The binder covered a largely helical surface of a TetR/AcrR family transcriptional regulator from Nitrobacteraceae, where arginines and lysines lay among aspartates and a few leucines. The binder was a 113-residue nanobody with three binding loops, CDR1 to CDR3.

Target sequence: MRYVEDHRRQTRDRIVENASYGLRQRGAEGLSVVDLMKLAGLTHGGFYNHFDSRAALVSEAIAFAMDQTTERWKKLATGKTSRERFEALIADYLSLRHRDNPKHGCALPTLAVDVARSSPSEQQALASKLEKMIDALVELLPGEPPGQARQIATGAIATLVGSIVLSRAVGAGKLSDRILDAGRKTVGGRTRKPQRRTTRATHCEKS

Starting nanobody: QVQLVESGGGLVQPGRSLRLSCAASGYTISKYVTAWYRQAPGKQRELVASIDALGDIEYADSVKGRFTISRDNGKNTVYLQMNSLKPEDTAVYYCNVGANPYWGQGTQVTVSS

Backbone model:
């Protein structure tokens, strides 16, 4: 019984992880139970041994992917100053790679709108993971009052996600690159610099 | 000021190898996503390989198993080792660091009999 339960759990975890890659690549609407099981190298016949519904699998796969992003942010922060942590996160998230390879990216740019059309329980599951992502980003903003830091982190996540969504939607080209650049500058500008450094950055107004 | 200089391209026969280099200044490449892109005539620029600040590497399916991205932090240089080259690999190859919006001249790779 123990070995059967361990194998079943390992199989279930494989299904969730592989589903998450497919969903991030293609969105939720285009993948049937057959497709999702096939991504794990399985036929669909055992699906209901692991999951109550397609929606349950999709919700778990989104949660898995959001946890991956939160853990990536924590790893990026390791061994860095608070400014370096935030700059590293911005550069990583609004990278051309993240725009061009959604399969291994954050779930929110691809799947948040699908969840918005889903059940309240699926929305709550996403909200729970989003709170953890906000918490992780708050930890990168030491020196801010707690309420202000959380507002800044929440706005930053919205900007990061929106920048990826729009940069993908317009197709590769100059506008897409400009959207990513603008997003990086907008989020980076939320971290106030000493006044002298900020005024040096604005000296170009006279030219 | 960020500068990226691609080199190492050339004309080679199918099945041969090339090693591309991208020397960076103004950026510390170990802190950013560094990527190789390529653009064949009449096609959009496509992601070929990338290495990030954590050392995680990704490849396009069309080059997986044949190309290897690496970096030398001491030289602030990223490399693309391209083995078993095919005519379909013919393109101008560009590097990018951190989503720098400027694209340089790149380095031409031509695989032809």
């Amino acid at each position: 019984m123990r070995y059967v339960e361990d194998h079943r759990r390992q199989t279930r975890d494989r299904i969730v992880e592989n589903a998450s890659y497919g969903l991030r690549q293609r969105g939720a609407e285009g993948l049937s139970v057959v497709d999702l099981m096939k991504l794990a190298g399985l036929t669909h016949g055992g699906f209901y041994n692991h999951f109550d519904s397609r929606a349950a699998l999709v919700s778990e796969a989104i949660a898995f992917a959001m946890d991956q992003t939160t853990e990536r942010w924590k790893k990026l922060a390791t061994g860095k100053t608070s400014r370096e942590r935030f700059e590293a996160l911005i550069a990583d998230y609004l990278s051309l790679r993240h725009r061009d390879n959604p399969k291994h990216g954050c779930a929110l740019p691809t799947l948040a709108v699908d969840v918005a059309r889903s059940s309240p329980s699926e929305q709550q599951a996403l909200a729970s993971k989003l709170e953890k992502m906000i918490d992780a980003l708050v930890e990168l903003l030491p020196g801010e009052p707690p309420g202000q830091a959380r507002q800044i982190a929440t706005g930053a996540i919205a900007t990061l996600v929106g920048s990826i969504v729009l940069s993908r939607a317009v197709g590769a080209g100059k506008l897409s690159d400009r959207i990513l650049d603008a997003g990086r500058k907008t989020v980076g500008g939320r971290t106030r610099k000493p006044q002298r450094r900020t005024t040096r950055a604005t000296h170009c107004e006279k030219s | 000021q960020v500068q990226l200089v691609e080199s190492g391209g050339g004309l080679v026969q199918p099945g041969r190898s090339l090693r591309l280099s991208c020397a960076a200044s103004g950026y510390t490449i170990s802190k950013y996503v560094t990527a190789w892109y390529r653009q064949a005539p009449g096609k959009q620029r496509e992601l070929v390989a990338s290495i990030d600040a954590l050392g995680d590497i990704e490849y396009a399916d069309s080059v997986k198993g044949r190309f290897t991205i690496s970096r030398d932090n001491g030289k602030n240089t990223v490399y693309l080792q391209m083995n078993s080259l095919k005519p379909e690999d013919t393109a101008v190859y560009y590097c990018n660091v951190g989503a720098n919006p400027y694209w340089g001249q790149g380095t031409q790779v031509t695989v032809s009999s």

All structures and outcomes, whether gains, losses or ties, were computed rather than measured. Numbering runs sequentially along each chain, and residues are the nanobody's unless assigned to the target. Each mutant was made from the template, the best design up to that point.

## Mutant 1

This mutant combined p.Val33Leu in CDR1 with p.Asn96Tyr and p.Ala99Gln in CDR3. The original residues lined target Ser95 to Arg97, and the Ala99 backbone hydrogen-bonded to target Arg184. The predicted effect was to reduce binding sharply. No reliable pose emerged; the larger side chains may have crowded the interface.

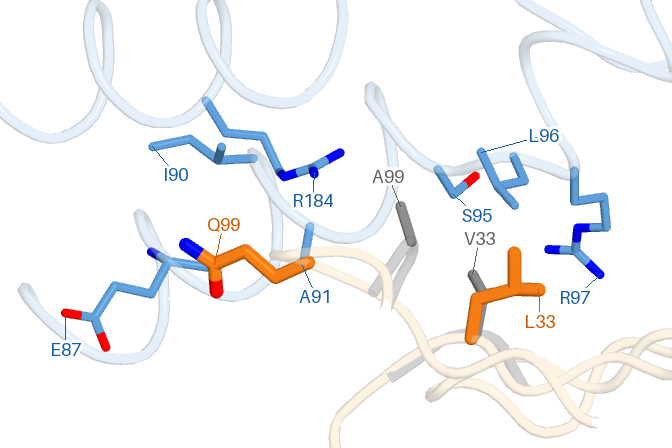
p.Ala99Gln and p.Val33Leu overlaid on the template's pose (old side chains gray, new orange), with target Ser95, Arg97 and Arg184 in blue. The close-ups each come from a single predicted structure, whose polar contacts are dashed; a bond that most other predictions lack is treated as absent in the text.

## Mutant 2

In CDR2, p.Asp52Gln replaced an aspartate that formed salt bridges with target Arg72 and Arg97. Scoring placed the mutant far below the template. Its position was uncertain, plausibly because a neutral amide could not balance two arginines.

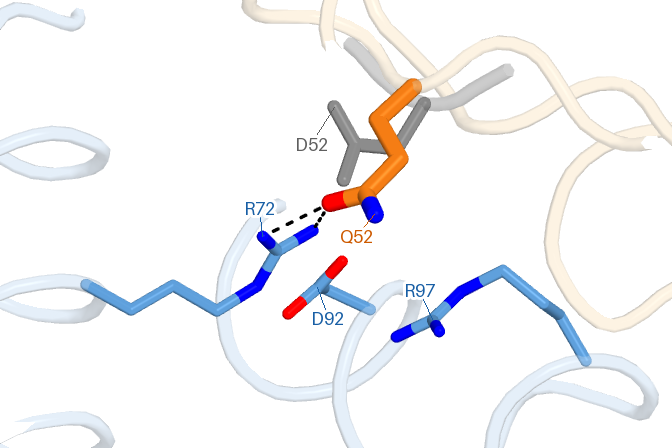
p.Asp52Gln with target Arg72, Asp92 and Arg97.

## Mutant 3

The CDR2 substitution p.Glu58Tyr removed a side chain that lay against target Arg97 and His104 and hydrogen-bonded to target Asn101. The modelled complex appeared less stable than the template. Tyr58 only rested on Asn101, and a new hydrogen bond from Trp103 to target Asp177 apparently did not compensate.

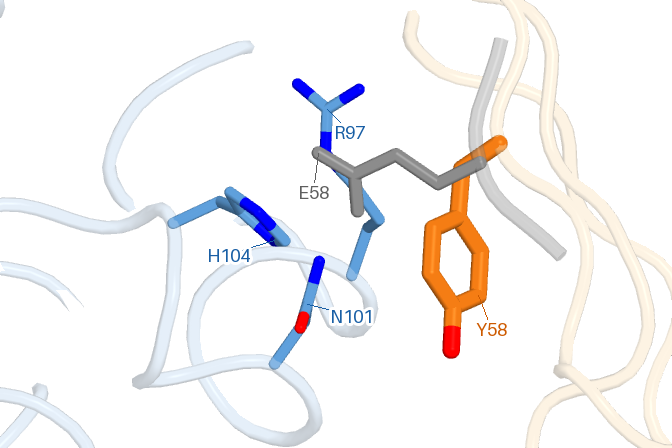
p.Glu58Tyr with target Arg97, Asn101 and His104.

## Mutant 4

Together, p.Val33Trp, p.Ser50Gln and p.Glu58Ser altered residues surrounding target Arg97, to which Ser50 in CDR2 was hydrogen-bonded. The computed outcome was strongly negative for binding. No dependable pose was found. Added bulk around the arginine was a possible cause, though no substitution could be singled out.

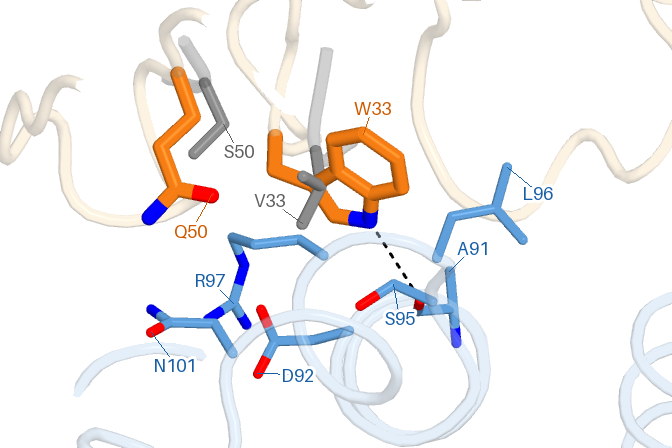
p.Val33Trp and p.Ser50Gln with target Ser95, Arg97 and Asn101.

## Mutant 5

With p.Asp52Tyr, an aromatic ring replaced the carboxylate bridging target Arg72 and Arg97. Predicted binding fell steeply. The nanobody had no well-defined placement, again consistent with a need for negative charge here.

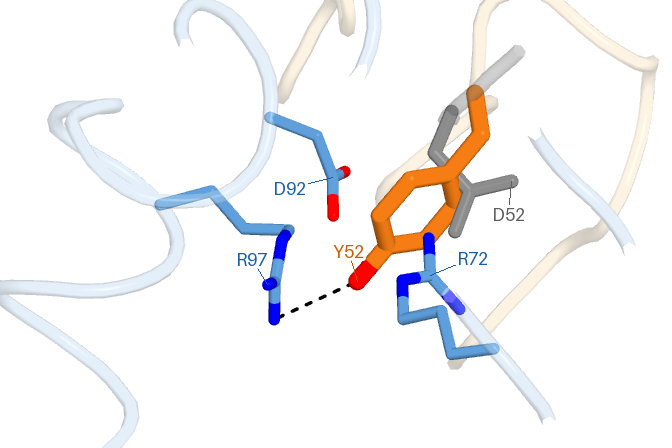
p.Asp52Tyr with target Arg72, Asp92 and Arg97.

## Mutant 6

This mutant carried p.Gly55Asp, p.Glu58Tyr and p.Ala99Ser. Gly55 in CDR2 had no steady partner, Glu58 met target Arg97, Asn101 and His104, and Ala99 met target Ser95, Leu96 and Arg184. Scoring put it below the template. Asp55 stayed unengaged, while Ser99 touched target Ala91 and kept the backbone bond to Arg184. Tyr58 again reached only Asn101, which could account for the decline.

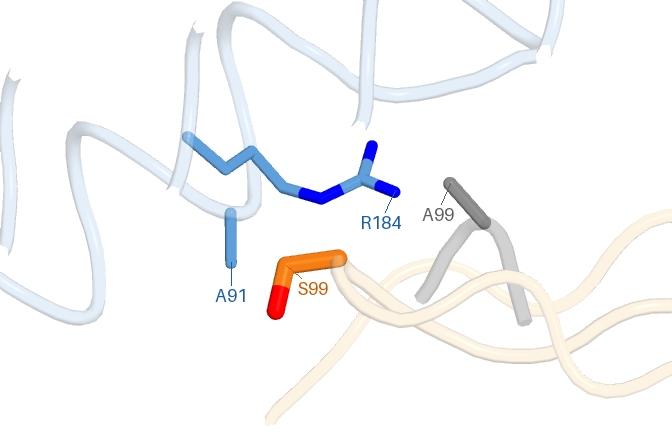
p.Ala99Ser with target Ala91 and Arg184, the template overlaid on the new pose.

## Mutant 7

Here p.Tyr32Arg, p.Ser50Thr and p.Leu54Ile were combined. Tyr32 in CDR1 had touched target Ala91, Ser50 had bonded to target Arg97, and Leu54 in CDR2 had nestled against target Arg72, Lys75 and Leu76. The complex was predicted to be far less stable. Without a trustworthy pose, contacts could not explain why.

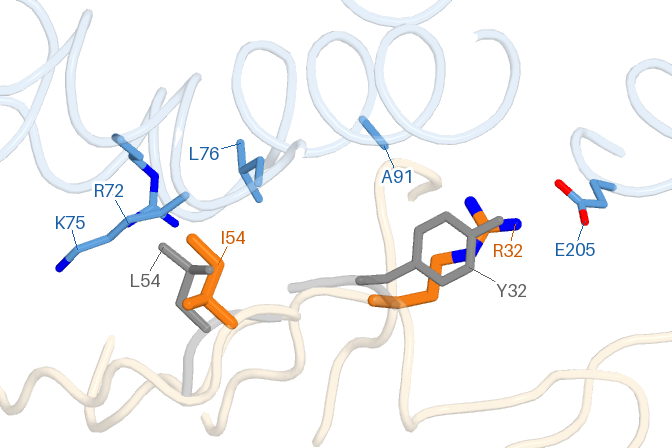
p.Leu54Ile and p.Tyr32Arg with target Arg72, Lys75, Leu76 and Ala91.

## Mutant 8

The substitution p.Glu58Gln neutralized the side chain contacting target Arg97, Asn101 and His104. The computed outcome was positive for binding, and this mutant became the template. Gln58 preserved those contacts, while framework Leu47 reached target Asp100 and framework Asp61 formed a salt bridge with target Lys103, although Lys64 also approached that lysine. Keeping the shape without the charge perhaps let the neighboring framework settle closer.

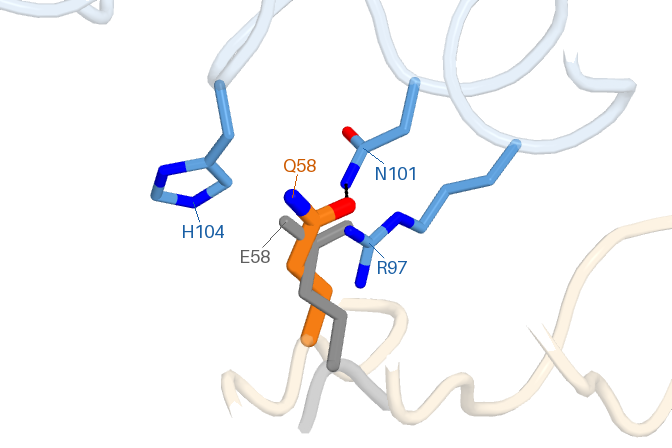
p.Glu58Gln with target Arg97, Asn101 and His104.

## Mutant 9

Next, p.Gln58Phe removed the amide that bonded to target Asn101 and lay beside target Arg97 and His104. The mutant scored far below the template. Phe58 touched only Asn101. Despite gains elsewhere, the Asp61 salt bridge and a backbone hydrogen bond from Asp56 to target Arg97 disappeared. As with tyrosine, a rigid ring seemed ill suited to this polar site.

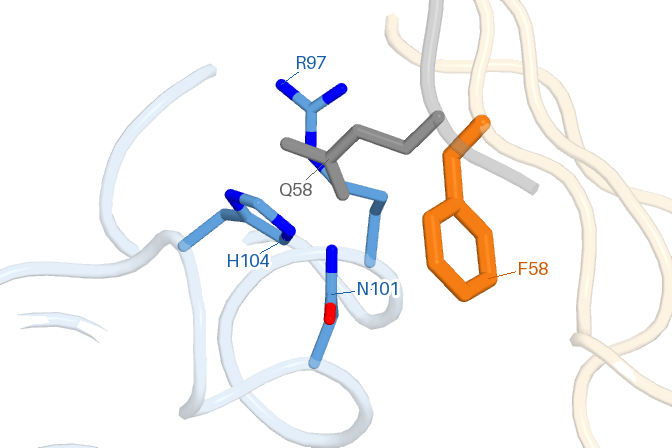
p.Gln58Phe with target Arg97, Asn101 and His104.

## Mutant 10

In p.Asp52Ser, a small hydroxyl side chain replaced the partner of target Arg72 and Arg97. The modelled complex appeared much less stable and lacked a settled pose. Small, polar and aromatic replacements had now fared alike, pointing to charge more than size.

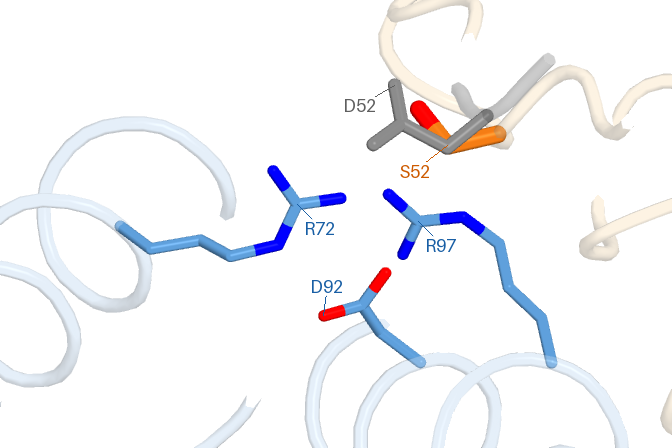
p.Asp52Ser with target Arg72, Asp92 and Arg97.

## Mutant 11

This mutant joined p.Tyr32Val, p.Asp52Ser and p.Gly98Leu. Tyr32 had contacted target Ala91, Asp52 had paired with target Arg72 and Arg97, and Gly98 in CDR3 had grazed target Leu94 to Leu96 and Arg184. The set greatly weakened predicted binding. No reliable pose remained, but p.Asp52Ser alone had done as much, leaving the other substitutions' effects unknown.

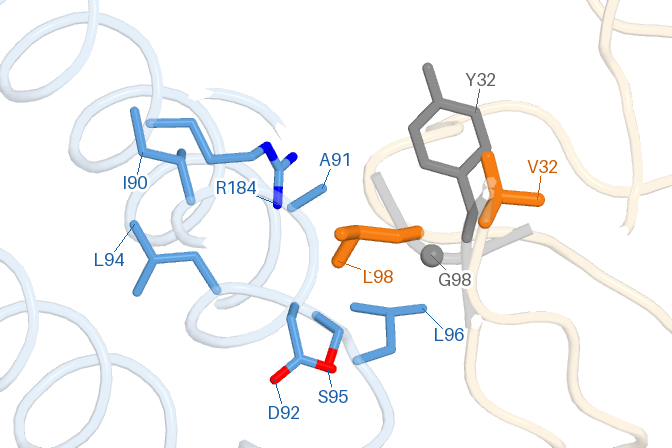
p.Gly98Leu and p.Tyr32Val overlaid on the template's pose, with target Ala91, Leu94, Leu96 and Arg184.

## Mutant 12

The substitutions were p.Ser50Thr, p.Asn96His and p.Pro101Gly. Ser50 had bonded to target Arg97, while in CDR3 Asn96 had brushed target Leu96 and Pro101 had rested on it. Scoring left the mutant far beneath the template. His96 pressed against Leu96, but Gly101 lost contact, and Thr50 touched Arg97 without a hydrogen bond. Val33, Leu47 and Asp56 also lost contacts, suggesting a general loosening.

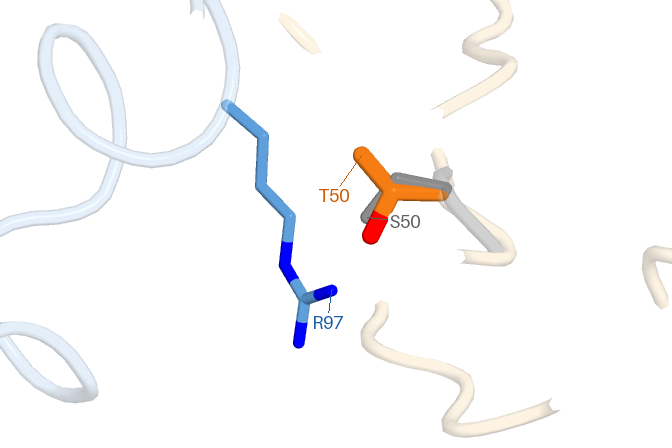
p.Ser50Thr with target Arg97.

## Mutant 13

The substitution p.Ala99Pro changed a residue that now touched target Ala91 and still bonded through its backbone to target Arg184. The modelled complex appeared more stable, and the proline was carried forward. Pro99 kept the bond and also packed against the arginine, while Lys64 no longer sat near target Lys103. The ring may have steadied CDR3 in a suitable shape.

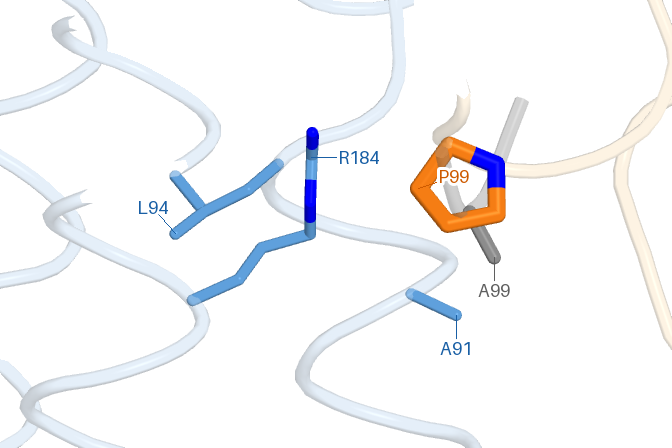
p.Ala99Pro with target Ala91, Leu94 and Arg184.

## Mutant 14

With p.Ser50Met, a long nonpolar side chain replaced the hydroxyl bonded to target Arg97. The computed result was heavily negative for binding. Met50 touched the arginine without bonding, Leu47 and Asp52 stopped packing against it, and Val33 left target Ser95. The site probably required a small, precisely placed hydroxyl.

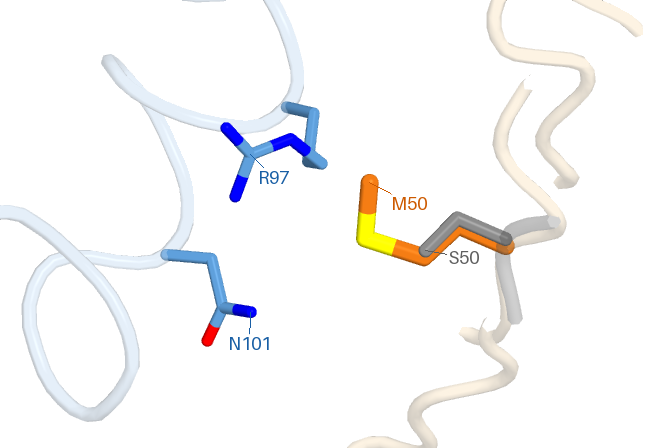
p.Ser50Met with target Arg97 and Asn101.

## Mutant 15

This mutant combined p.Thr34Ser, p.Asp56Glu and p.Asn100Asp, one in each CDR. Thr34 had no steady contact, Asp56 had a salt bridge to target Arg72 and a backbone bond to target Arg97, and Asn100 only skimmed target Leu96. Predicted binding improved, and all three entered the template.

Glu56 kept its predecessor's contacts and added a salt bridge to target Lys75. The nanobody's Asp100 paired with target Arg184, despite lying near target Asp181. Ser34 stayed unengaged, and Val33 lost target Ser95. The new salt bridges were the likely benefit, though neither was isolated.

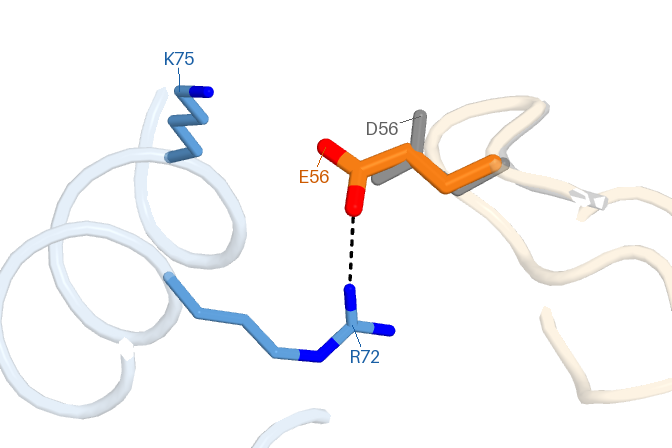
p.Asp56Glu with target Arg72 and Lys75.

## Mutant 16

Here p.Tyr32Phe, p.Asp52Leu and p.Asn96Gly changed, respectively, the contact with target Ala91, the bridges to target Arg72 and Arg97, and a faint contact with target Leu96. The mutant scored far below the template. It could not be placed reliably, most likely because position 52 again lost its charge.

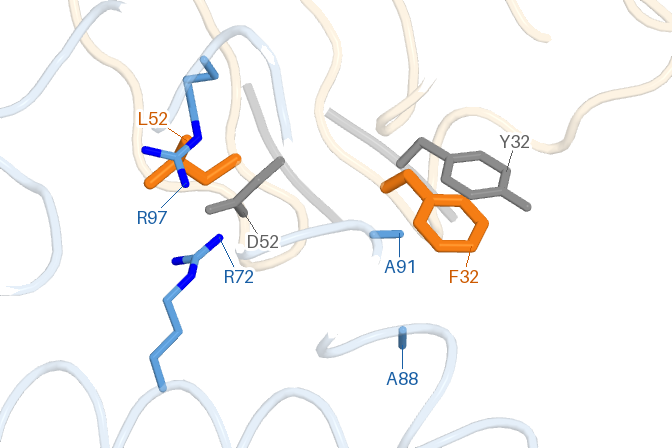
p.Asp52Leu and p.Tyr32Phe with target Arg72, Ala91 and Arg97.

## Mutant 17

This mutant carried p.Tyr32Arg, p.Ile51Phe and p.Gln58Asp. Tyr32 had met target Ala91, Ile51 in CDR2 had grazed target Arg97, and Gln58 had spanned target Arg97, Asn101 and His104. The modelled complex appeared far less stable. Arg32 found no partner, and Phe51 remained marginal. The shorter Asp58 kept Asn101 and His104 but lost Arg97, as did the Glu56 backbone. These losses apparently outweighed new packing elsewhere.

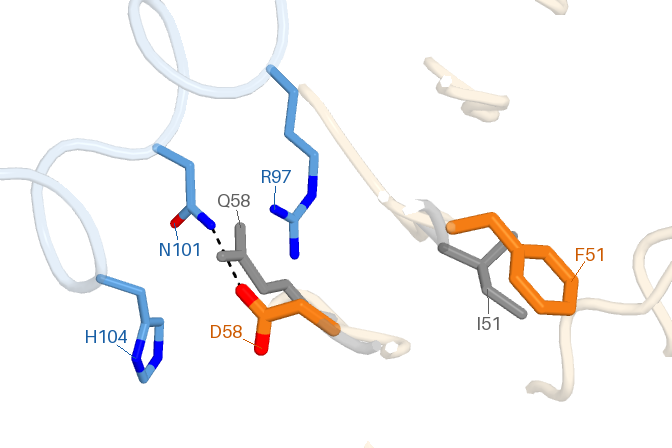
p.Gln58Asp and p.Ile51Phe with target Arg97, Asn101 and His104.

## Mutant 18

In CDR3, p.Asp100Glu lengthened the side chain that bridged to target Arg184 near target Asp181. The computed outcome was essentially flat for binding, and the template was retained. Glu100 merely brushed target Leu96 and Arg184, so lost attraction and relieved repulsion may have cancelled.

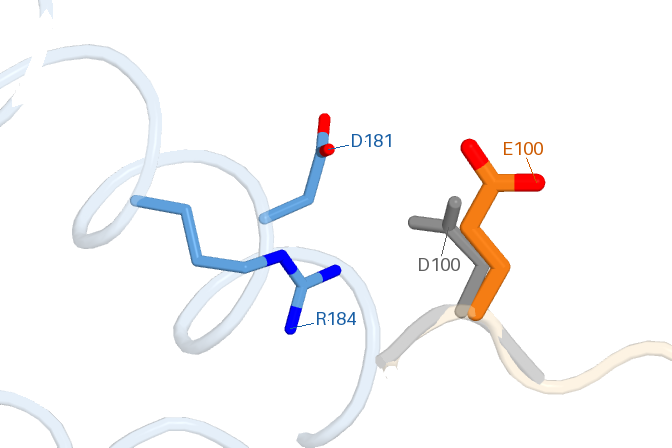
p.Asp100Glu with target Asp181 and Arg184.

## The resulting design

The best design carried p.Thr34Ser, p.Asp56Glu, p.Glu58Gln, p.Ala99Pro and p.Asn100Asp. It ranked far above the starting nanobody, with a confidently predicted interface.

Final sequence: QVQLVESGGGLVQPGRSLRLSCAASGYTISKYVSAWYRQAPGKQRELVASIDALGEIQYADSVKGRFTISRDNGKNTVYLQMNSLKPEDTAVYYCNVGPDPYWGQGTQVTVSS

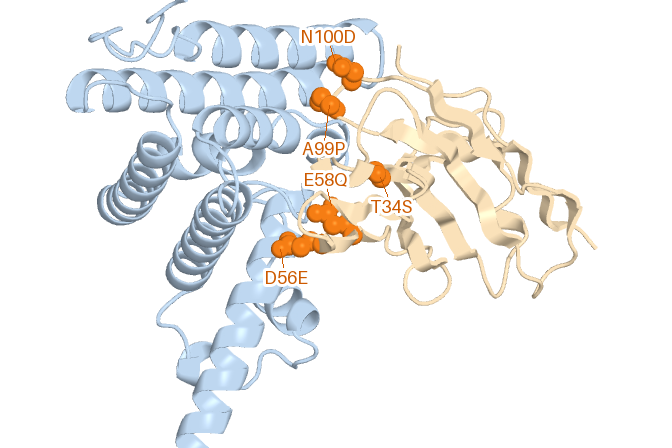
The final complex, with the target pale blue, the nanobody pale orange and the substituted side chains as orange spheres.

The predictions favored a binder organized around target Arg97 and Arg72, with a carboxylate at position 52 bridging both, a small hydroxyl at 50, and glutamine at 58 reaching target Arg97, Asn101 and His104. They also favored proline at 99 against target Arg184 and, as part of a combined change, glutamate at 56 and an acid at 100 near the target's basic side chains. Leu54 and the framework residues Tyr37, Leu47 and Trp103 supplied packing, and Asp61 paired with target Lys103, though none was varied alone. The changes to avoid, on these predictions, were neutral residues at 52, larger side chains at 50 and aromatic rings at 58.